A minibinder against the Holliday junction resolvase RuvC

The starting design was an 88-residue minibinder with three helices, set against the Holliday junction resolvase RuvC from Bacteroidota. All structures and outcomes described here came from computation, and none was measured in an experiment.

Target sequence: MDKNLIIGIDPGVKTGIAVYSKKEKKLLELHTVRIHRAFEIVTDMGAHIEMVRIEDARQRKWLGSGDAEAKKQGAGSVKRDCKIWEDFLQDKAIPFQMTSPGKVKTKISTGYFKALTGWQGVTSNHARDAAMLVWGF

Starting binder sequence: MEELFRQLIDLQRRFLEEIERRRRERARRGSRRDDDDDDDEEYDSEVTREFERVLRRIRREIERSGSEEDRERFFHIIRNFFYGDDDQ

Folding the sequences together gives this model.
């Protein structure tokens, strides 16, 4: 069984998924889907997955901003999704790593991302974030 | 390749300074656009275009040469920029 895929997951209501090939050293797929579709996508590729890398909102350092109240409410939902992903991957015996959120996350524009990765397809903020978890492995 | 990597690191610094400047500007105005998408649309500056040019040159040069050493260094520079030093 040829396991060469590294999967990036950006959890949330809109879940970002990036499929990276170590053999080809490039991004093969990007998806932005609801979480139940994300589980199906990962299940379908299971035999080829070397590792899943997931952004873990539970490791986020608190920002301290007074305008963060709405983000606190959303962060609770994302933290729950992170636990669900962890349980799912453990149940499927798929190797995974929970990854700390990055410090310069929101400034990867589409043009930036395409220049960096060579990706020419459709993207979203969520898909680009997922791709950054795995790009370069 | 050393010159391209040096340019990349310098552009990363300038880019962070621009982002921080814009965040301070928004905070002073009290705007709640909150709205990563709005920032993406507005940030189409000379620094961004220059950054994209250098990234494409490095990527193409690595693809042409096949140098694993250069690829690993490129990856390290990019990952350090977004995630910081993880102390190897």
């Amino acid at each position: 069984m040829d396991k060469n895929l590294i999967i990036g997951i950006d959890p949330g209501v809109k879940t970002g998924i990036a499929v990276y090939s170590k053999k080809e050293k490039k991004l093969l797929e990007l998806h932005t889907v609801r979480i139940h579709r994300a589980f199906e996508i990962v299940t379908d590729m299971g035999a080829h997955i070397e590792m899943v890398r997931i952004e873990d909102a539970r490791q986020r350092k608190w920002l301290g901003s007074g305008d963060a109240e709405a983000k606190k409410q959303g962060a609770g939902s994302v933290k729950r999704d992170c636990k669900i992903w962890e349980d799912f991957l453990q149940d499927k015996a798929i190797p995974f790593q929970m990854t700390s959120p990055g410090k310069v996350k929101t400034k990867i524009s589409t043009g930036y991302f395409k220049a960096l990765t060579g990706w020419q397809g459709v993207t979203s903020n969520h898909a680009r974030d997922a791709a950054m978890l795995v790009w370069g492995f | 390749m050393e010159e391209l990597f040096r340019q990349l690191i310098d552009l990363q610094r300038r880019f962070l300074e621009e982002i921080e400047r814009r965040r301070r500007e928004r905070a002073r105005r009290g705007s709640r656009r909150d709205d990563d998408d709005d920032d993406d649309e507005e940030y189409d500056s000379e620094v961004t275009r220059e950054f994209e040019r250098v990234l494409r040159r490095i990527r193409r040069e690595i693809e042409r040469s096949g140098s694993e050493e250069d690829r690993e260094r490129f990856f390290h520079i990019i990952r350090n920029f977004f995630y910081g030093d993880d102390d190897q």

The binder's second helix laid Phe51, Glu52, Leu55, Arg56 and Arg59 along the target's surface from Gly111 to Gly118. Its third helix placed Phe74 and Ile78 on target Leu116 and Trp135, Arg71 and Phe75 by the end of the target chain, and Phe82 against target Val104, Ile108 and Met132. The first helix met a target loop through Phe15 and Leu16, and Asp40, in the binder's acidic loop, formed a salt bridge with target Arg128. Each variant carried mutations in the binder and was compared with its parent, the best design up to that point.

The first variant had tyrosine in place of Phe51 and glutamine in place of Arg59, and was predicted to bind worse. In the parent, Phe51 rested on target Tyr112, while Arg59 hydrogen-bonded to the backbone of target Ala115 and lay against Thr117 and Gly118. The variant could not be placed reliably on the target, so its contacts were unknown. The shorter glutamine may have fallen short of that backbone, but the added hydroxyl at position 51 could equally have been responsible.

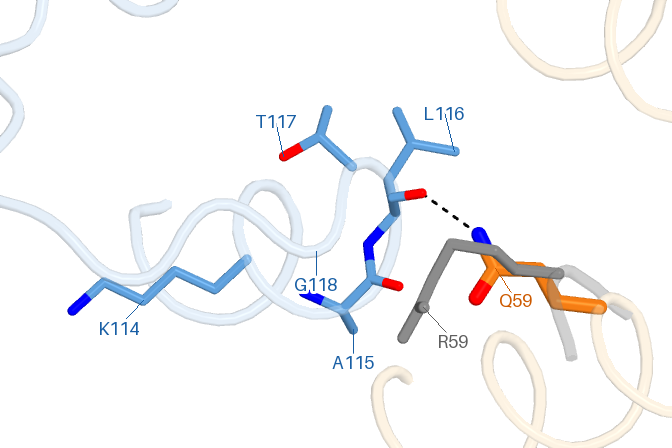
Glutamine in place of Arg59 near target Ala115, Thr117 and Gly118, with the old side chain gray, the new one orange and target residues blue. Each close-up shows one of several predicted models, with close polar atoms joined by dashes; only those that persist from model to model count as bonds in the text.

Serine in place of Arg56 left predicted binding about the same. Arginine had leaned on target Ala115, which serine only grazed, and binder Glu52 lost its hydrogen bond to the backbone of target Tyr112. Neither contact appeared essential, and the parent was kept.

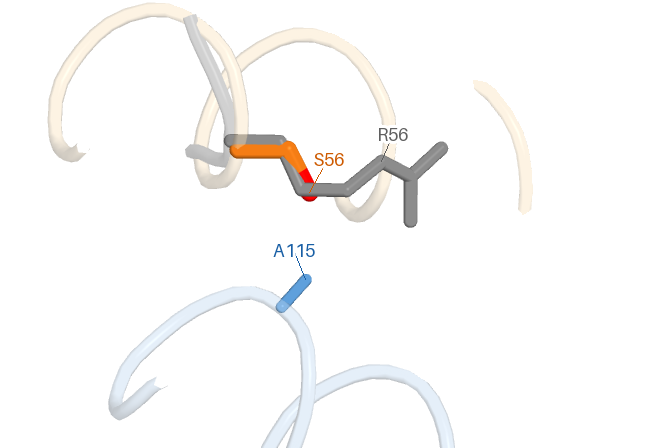
Serine in place of Arg56 beside target Ala115.

Glutamine in place of Asp39, together with tyrosine in place of Leu55, was computed to be unfavorable. Loop position 39 had no lasting target contact with either side chain. Tyr55 kept leucine's contacts with target Tyr112, Ala115 and Leu116 and added a hydrogen bond to Tyr112, but binder Leu16 came away from target Val104. The larger ring may have fitted this patch less well, although the pairing left the cause uncertain.

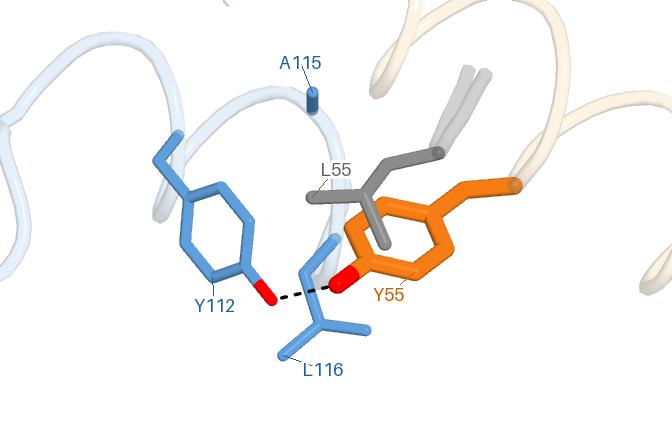
Tyrosine in place of Leu55 among target Tyr112, Ala115 and Leu116.

With histidine in place of Gln12, in the first helix, the design was predicted to bind better. Glutamine had made no stable contact, and histidine just brushed target Tyr112. Elsewhere, binder Arg71 gained a hydrogen bond to the backbone of target Phe137, while Leu16 left target Val104 and Phe82 lost its backbone hydrogen bond to target Lys103. A small polar ring could suit the edge of a tyrosine, but so light a contact did not fully explain the gain. This variant became the parent.

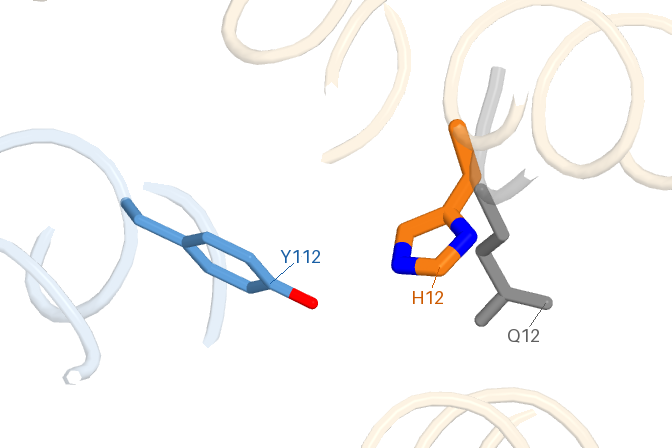
Histidine in place of Gln12 near target Tyr112.

Methionine in place of Phe74 was computed to be strongly unfavorable. The phenylalanine had sat against target Leu116, whereas methionine found no steady partner and the binder shifted. Binder Phe15 lost target Tyr112, and Arg59 lost target Thr117 and Gly118. New hydrogen bonds from His12 to target Tyr112 and between the backbones of Phe82 and target Lys103 did not compensate. Since both side chains are hydrophobic, this single mutation suggested that the rigid ring itself helped seat the third helix.

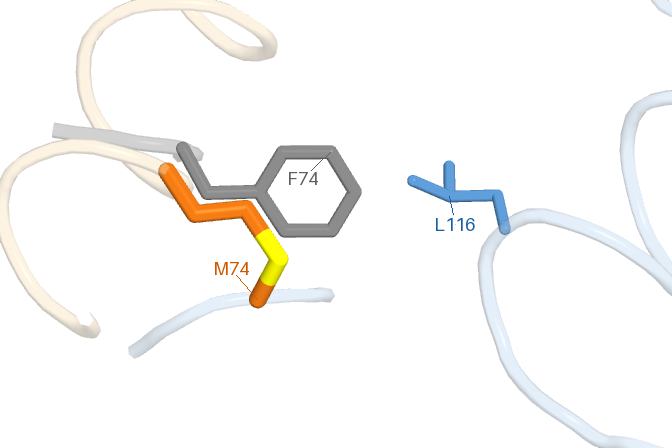
Methionine in place of Phe74 beside target Leu116.

A variant with arginine in place of Phe75 was predicted to bind worse. Phenylalanine had covered target Trp135, Gly136 and Phe137. Arginine kept the latter two and hydrogen-bonded to the Gly136 backbone, and binder Tyr83 gained contact with target Met132 and Leu133. In this parent, those additions may not have repaid the lost aromatic contact with Trp135.

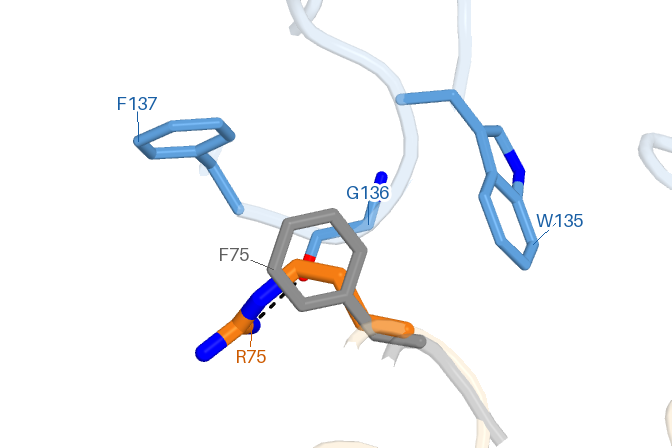
Arginine in place of Phe75 by target Trp135, Gly136 and Phe137.

Combining glutamate in place of Asp35 with arginine in place of Phe75 was also computed to be unfavorable. Loop position 35 held no steady contact before or after. Arg75 again lay on target Gly136 and Phe137 without Trp135, and here it approached target Arg53, a likely source of charge repulsion. Gains elsewhere, including a salt bridge from binder Asp87 to that same Arg53, were not enough to displace the parent.

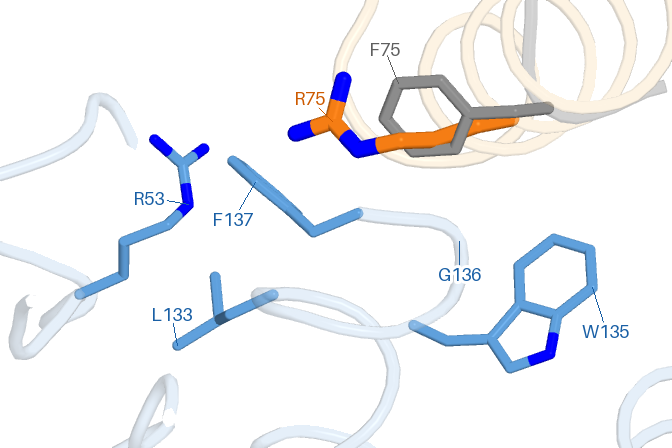
Arginine in place of Phe75 with target Arg53, Trp135, Gly136 and Phe137.

Asparagine in place of Asp34, leucine in place of Phe82 and serine in place of Asp86 were together computed to be neutral. Phe82 had touched target Ile108, Tyr112 and Met132, and the smaller leucine retained only Met132. Ser86 gave up a faint contact with target Lys103, and position 34 remained unengaged. Position 82 therefore seemed able to do without a ring, at least in this combination. The parent stayed.

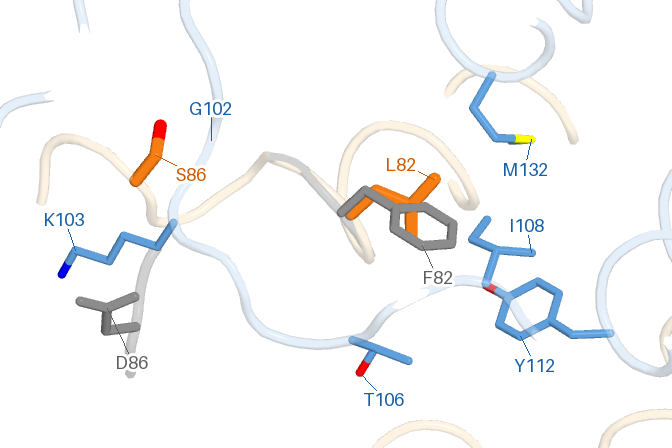
Leucine in place of Phe82 and serine in place of Asp86 near target Lys103, Ile108, Tyr112 and Met132.

The next variant carried proline in place of Asp34, glutamate in place of Asp40 and leucine in place of Phe74, and was predicted to bind far worse. Asp40 had hydrogen-bonded to the side chain and backbone of target Thr110, whereas Glu40 only skimmed target Lys105 and Lys107. Pro34 made no stable contact. Leu74 lost target Leu116 and the binder moved, echoing the methionine result, though the loop mutations may have added to the cost.

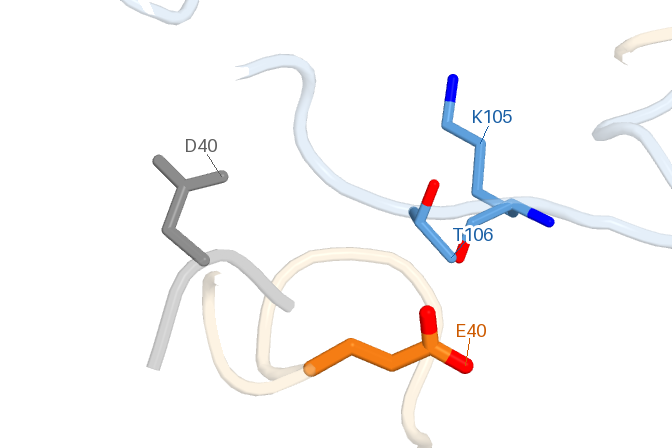
Glutamate in place of Asp40 near target Lys105 and Thr106, with the old binder laid onto the new pose.

Tyrosine in place of Asp70 with methionine in place of Phe74 was computed to be highly unfavorable. Neither residue at position 70 engaged the target, and Met74 again failed to hold target Leu116. The binder shifted, and hydrogen bonds to the target backbone were lost from Glu52 to Tyr112 and from Arg71 to Gly136 and Phe137. Because Met74 alone had been so costly, it was the likely cause.

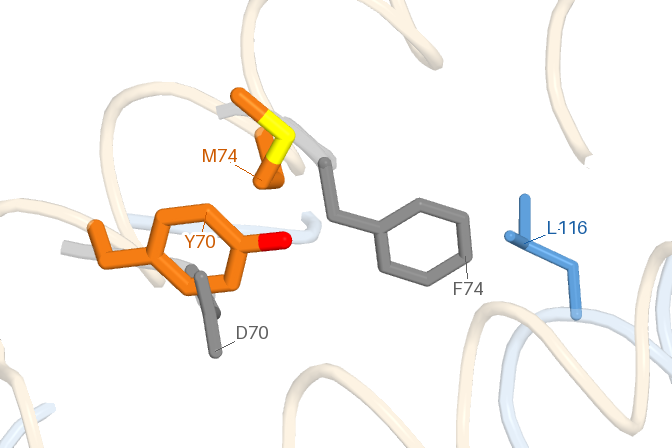
Methionine in place of Phe74 and tyrosine in place of Asp70, with target Leu116.

Given tyrosine in place of Phe81, the design was predicted to bind far worse. This third-helix phenylalanine had made only glancing contact with target Val104 and Tyr112, yet adding a hydroxyl left no dependable bound structure. The contacts did not explain this. One possibility was that binding would have buried the hydroxyl without a hydrogen-bond partner.

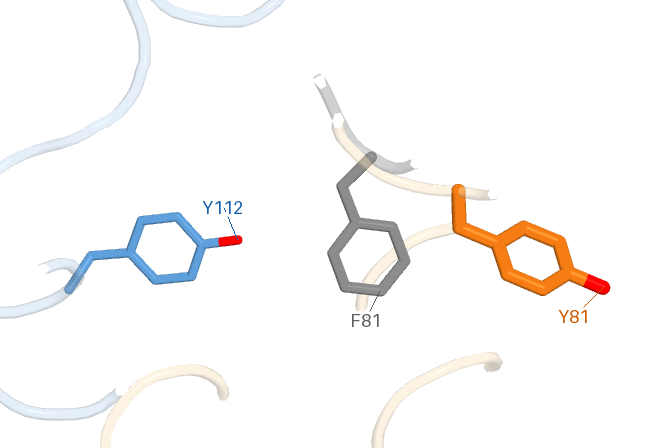
Tyrosine in place of Phe81 near target Tyr112.

Tyrosine in place of Phe75 and methionine in place of Gly84 were computed to be very unfavorable as a pair. Tyr75 stayed on target Trp135 and Gly136 but lost Phe137, as did the hydrogen bond from binder Arg71. Met84, just beyond the third helix, touched target Lys105 and made a backbone hydrogen bond with target Lys103. A looser hold on the end of the target chain, or the loss of glycine's flexibility, may have outweighed the new contacts.

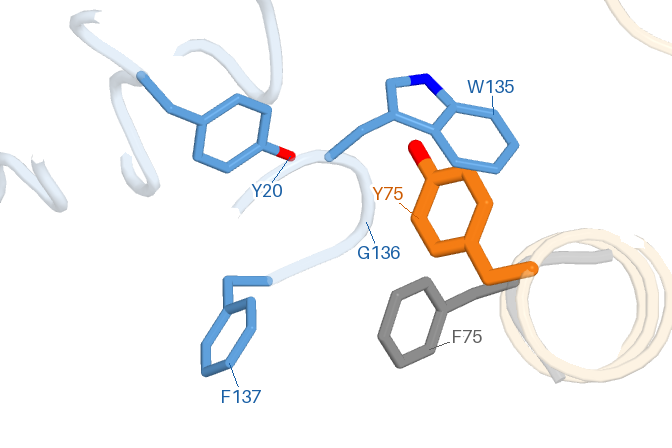
Tyrosine in place of Phe75 among target Tyr20, Trp135, Gly136 and Phe137.

A variant with serine in place of Asp34, leucine in place of Phe51 and tyrosine in place of Phe82 was predicted to bind better. Ser34 had no steady contact, and Leu51 lay on target Tyr112 as phenylalanine had. Tyr82 kept target Ile108 and Met132, left Tyr112 and hydrogen-bonded to target Asp129, whose carboxylate is a natural acceptor for a hydroxyl. Around target Tyr112, binder His12 gained a hydrogen bond and Phe81 closer packing, while Phe15 and Glu52 lost contact. The bond to Asp129 was a plausible source of the gain, but no variant isolated it. All three mutations joined His12 in the new parent.

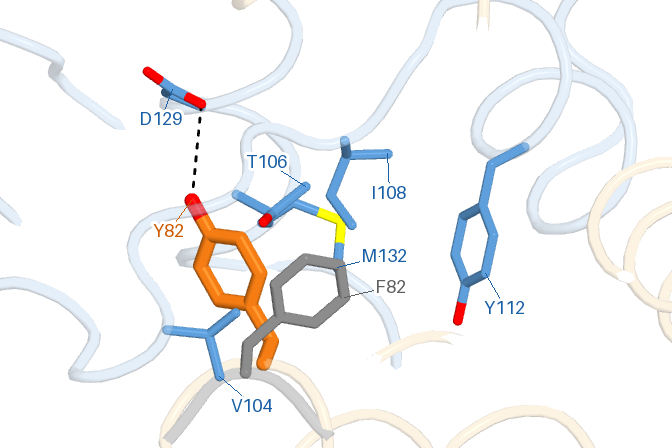
Tyrosine in place of Phe82 with target Ile108, Tyr112, Asp129 and Met132.

Serine in place of Asp39 made little difference to predicted binding. A marginal contact with target Asn125 disappeared, while neighboring binder Asp38 formed a salt bridge with target Arg128. The acidic loop seemed able to trade one contact for another, and the mutation was not retained.

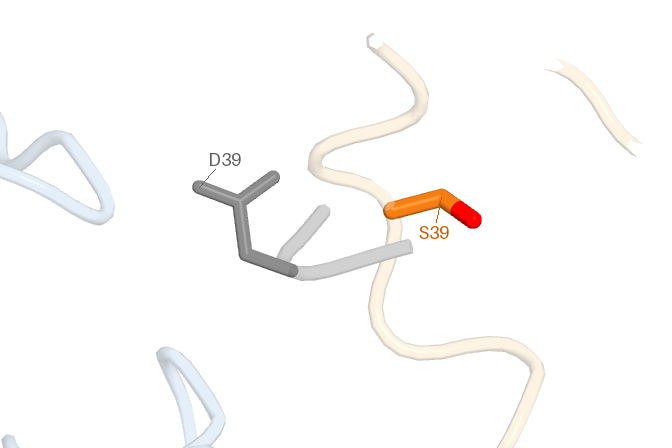
Serine in place of Asp39, with the old binder laid onto the new pose and no target residue close enough to draw.

Valine in place of Ile19 was likewise computed to be neutral. The first-helix isoleucine had rested on target Thr106, and valine, one carbon smaller, scarcely reached target Lys105. That packing apparently contributed little, and the parent was unchanged.

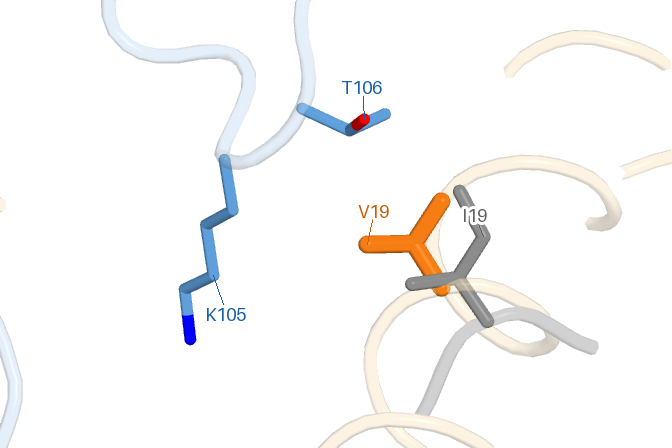
Valine in place of Ile19 near target Lys105 and Thr106.

Proline in place of Glu46 with arginine in place of Phe75 was computed to be favorable, and both were carried forward. Position 46, in the second helix, had no steady target contact in either form. Arg75 kept target Gly136 and Phe137 and gave up Trp135, while binder Arg71 regained its hydrogen bond to the Phe137 backbone. Arg75 had been unfavorable in the earlier parent, and its own contacts did not explain the reversal. Proline may have adjusted the helix by restricting its backbone, or the mutations inherited since then may have changed how arginine fitted.

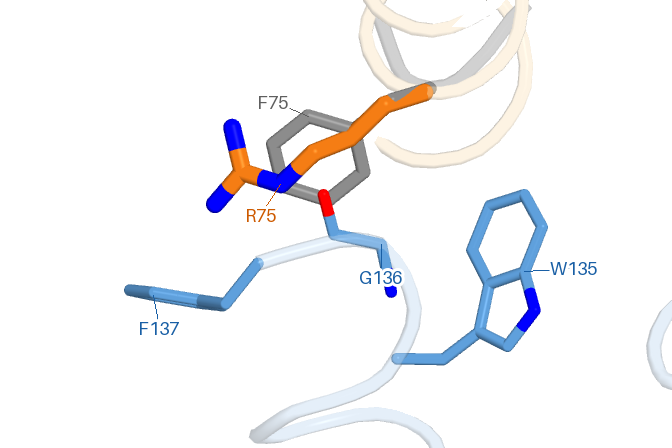
Arginine in place of Phe75 alongside target Trp135, Gly136 and Phe137.

With phenylalanine in place of Leu55 and glutamine in place of Arg75, the design was predicted to bind far worse. Phe55 still touched target Tyr112, Ala115 and Leu116, and Gln75 exchanged target Phe137 for Trp135. The binder shifted, taking Arg59 off target Thr117 and Gly118 and breaking the hydrogen bond from Arg71 to target Gly136. As with tyrosine, a ring at position 55 may have been too bulky, but neither ring was tested alone.

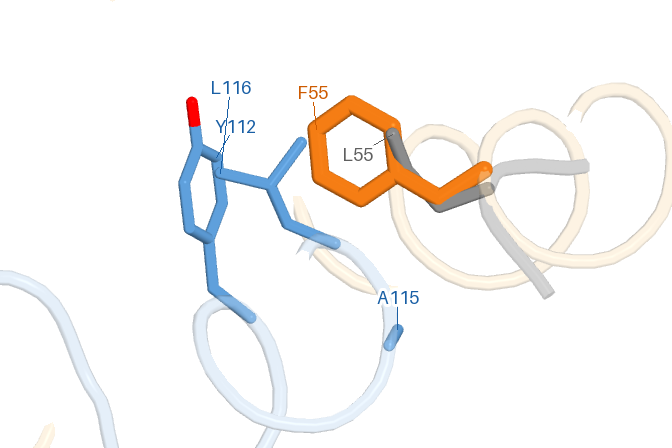
Phenylalanine in place of Leu55 among target Tyr112, Ala115 and Leu116.

The best design overall carried His12, Ser34, Pro46, Leu51, Arg75 and Tyr82. It was predicted to bind far better than the starting design, with a confidently modelled interface.

Final binder sequence: MEELFRQLIDLHRRFLEEIERRRRERARRGSRRSDDDDDDEEYDSPVTRELERVLRRIRREIERSGSEEDRERFRHIIRNFYYGDDDQ

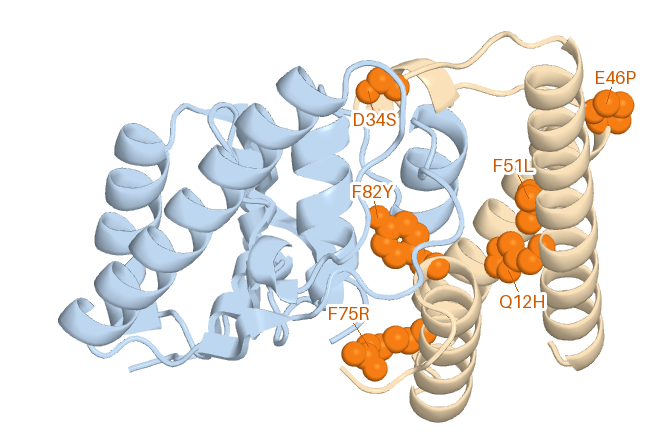
The whole final complex, with the target pale blue, the binder pale orange and the side chains that differ from the start as orange spheres.

Taken together, the predictions favored a hydrophobic binder face over target Tyr112, Ala115, Leu116 and Trp135, supplied by Leu51, Leu55, Phe74, Ile78 and Phe81. The clearest preferences were for phenylalanine at binder positions 74 and 81. Around that core they favored polar groups with partners: His12 at target Tyr112, Tyr82 at target Asp129, Arg59 at the backbone of target Ala115, and Arg71 at the backbone of target Gly136 and Phe137. Of these, only histidine's benefit was shown by a single mutation. Binder position 75 did best when it touched target Gly136 and Phe137, with the choice of phenylalanine or arginine depending on the rest of the sequence, while positions 19, 39 and 56 tolerated smaller side chains.

The predictions argued against methionine or leucine at binder position 74, tyrosine at 81 and, less certainly, aromatic rings at 55 and tyrosine or glutamine at 75. They favored keeping the helices seated on the hydrophobic patch, since every variant seen to shift the binder was predicted to bind far worse, even when it gained hydrogen bonds.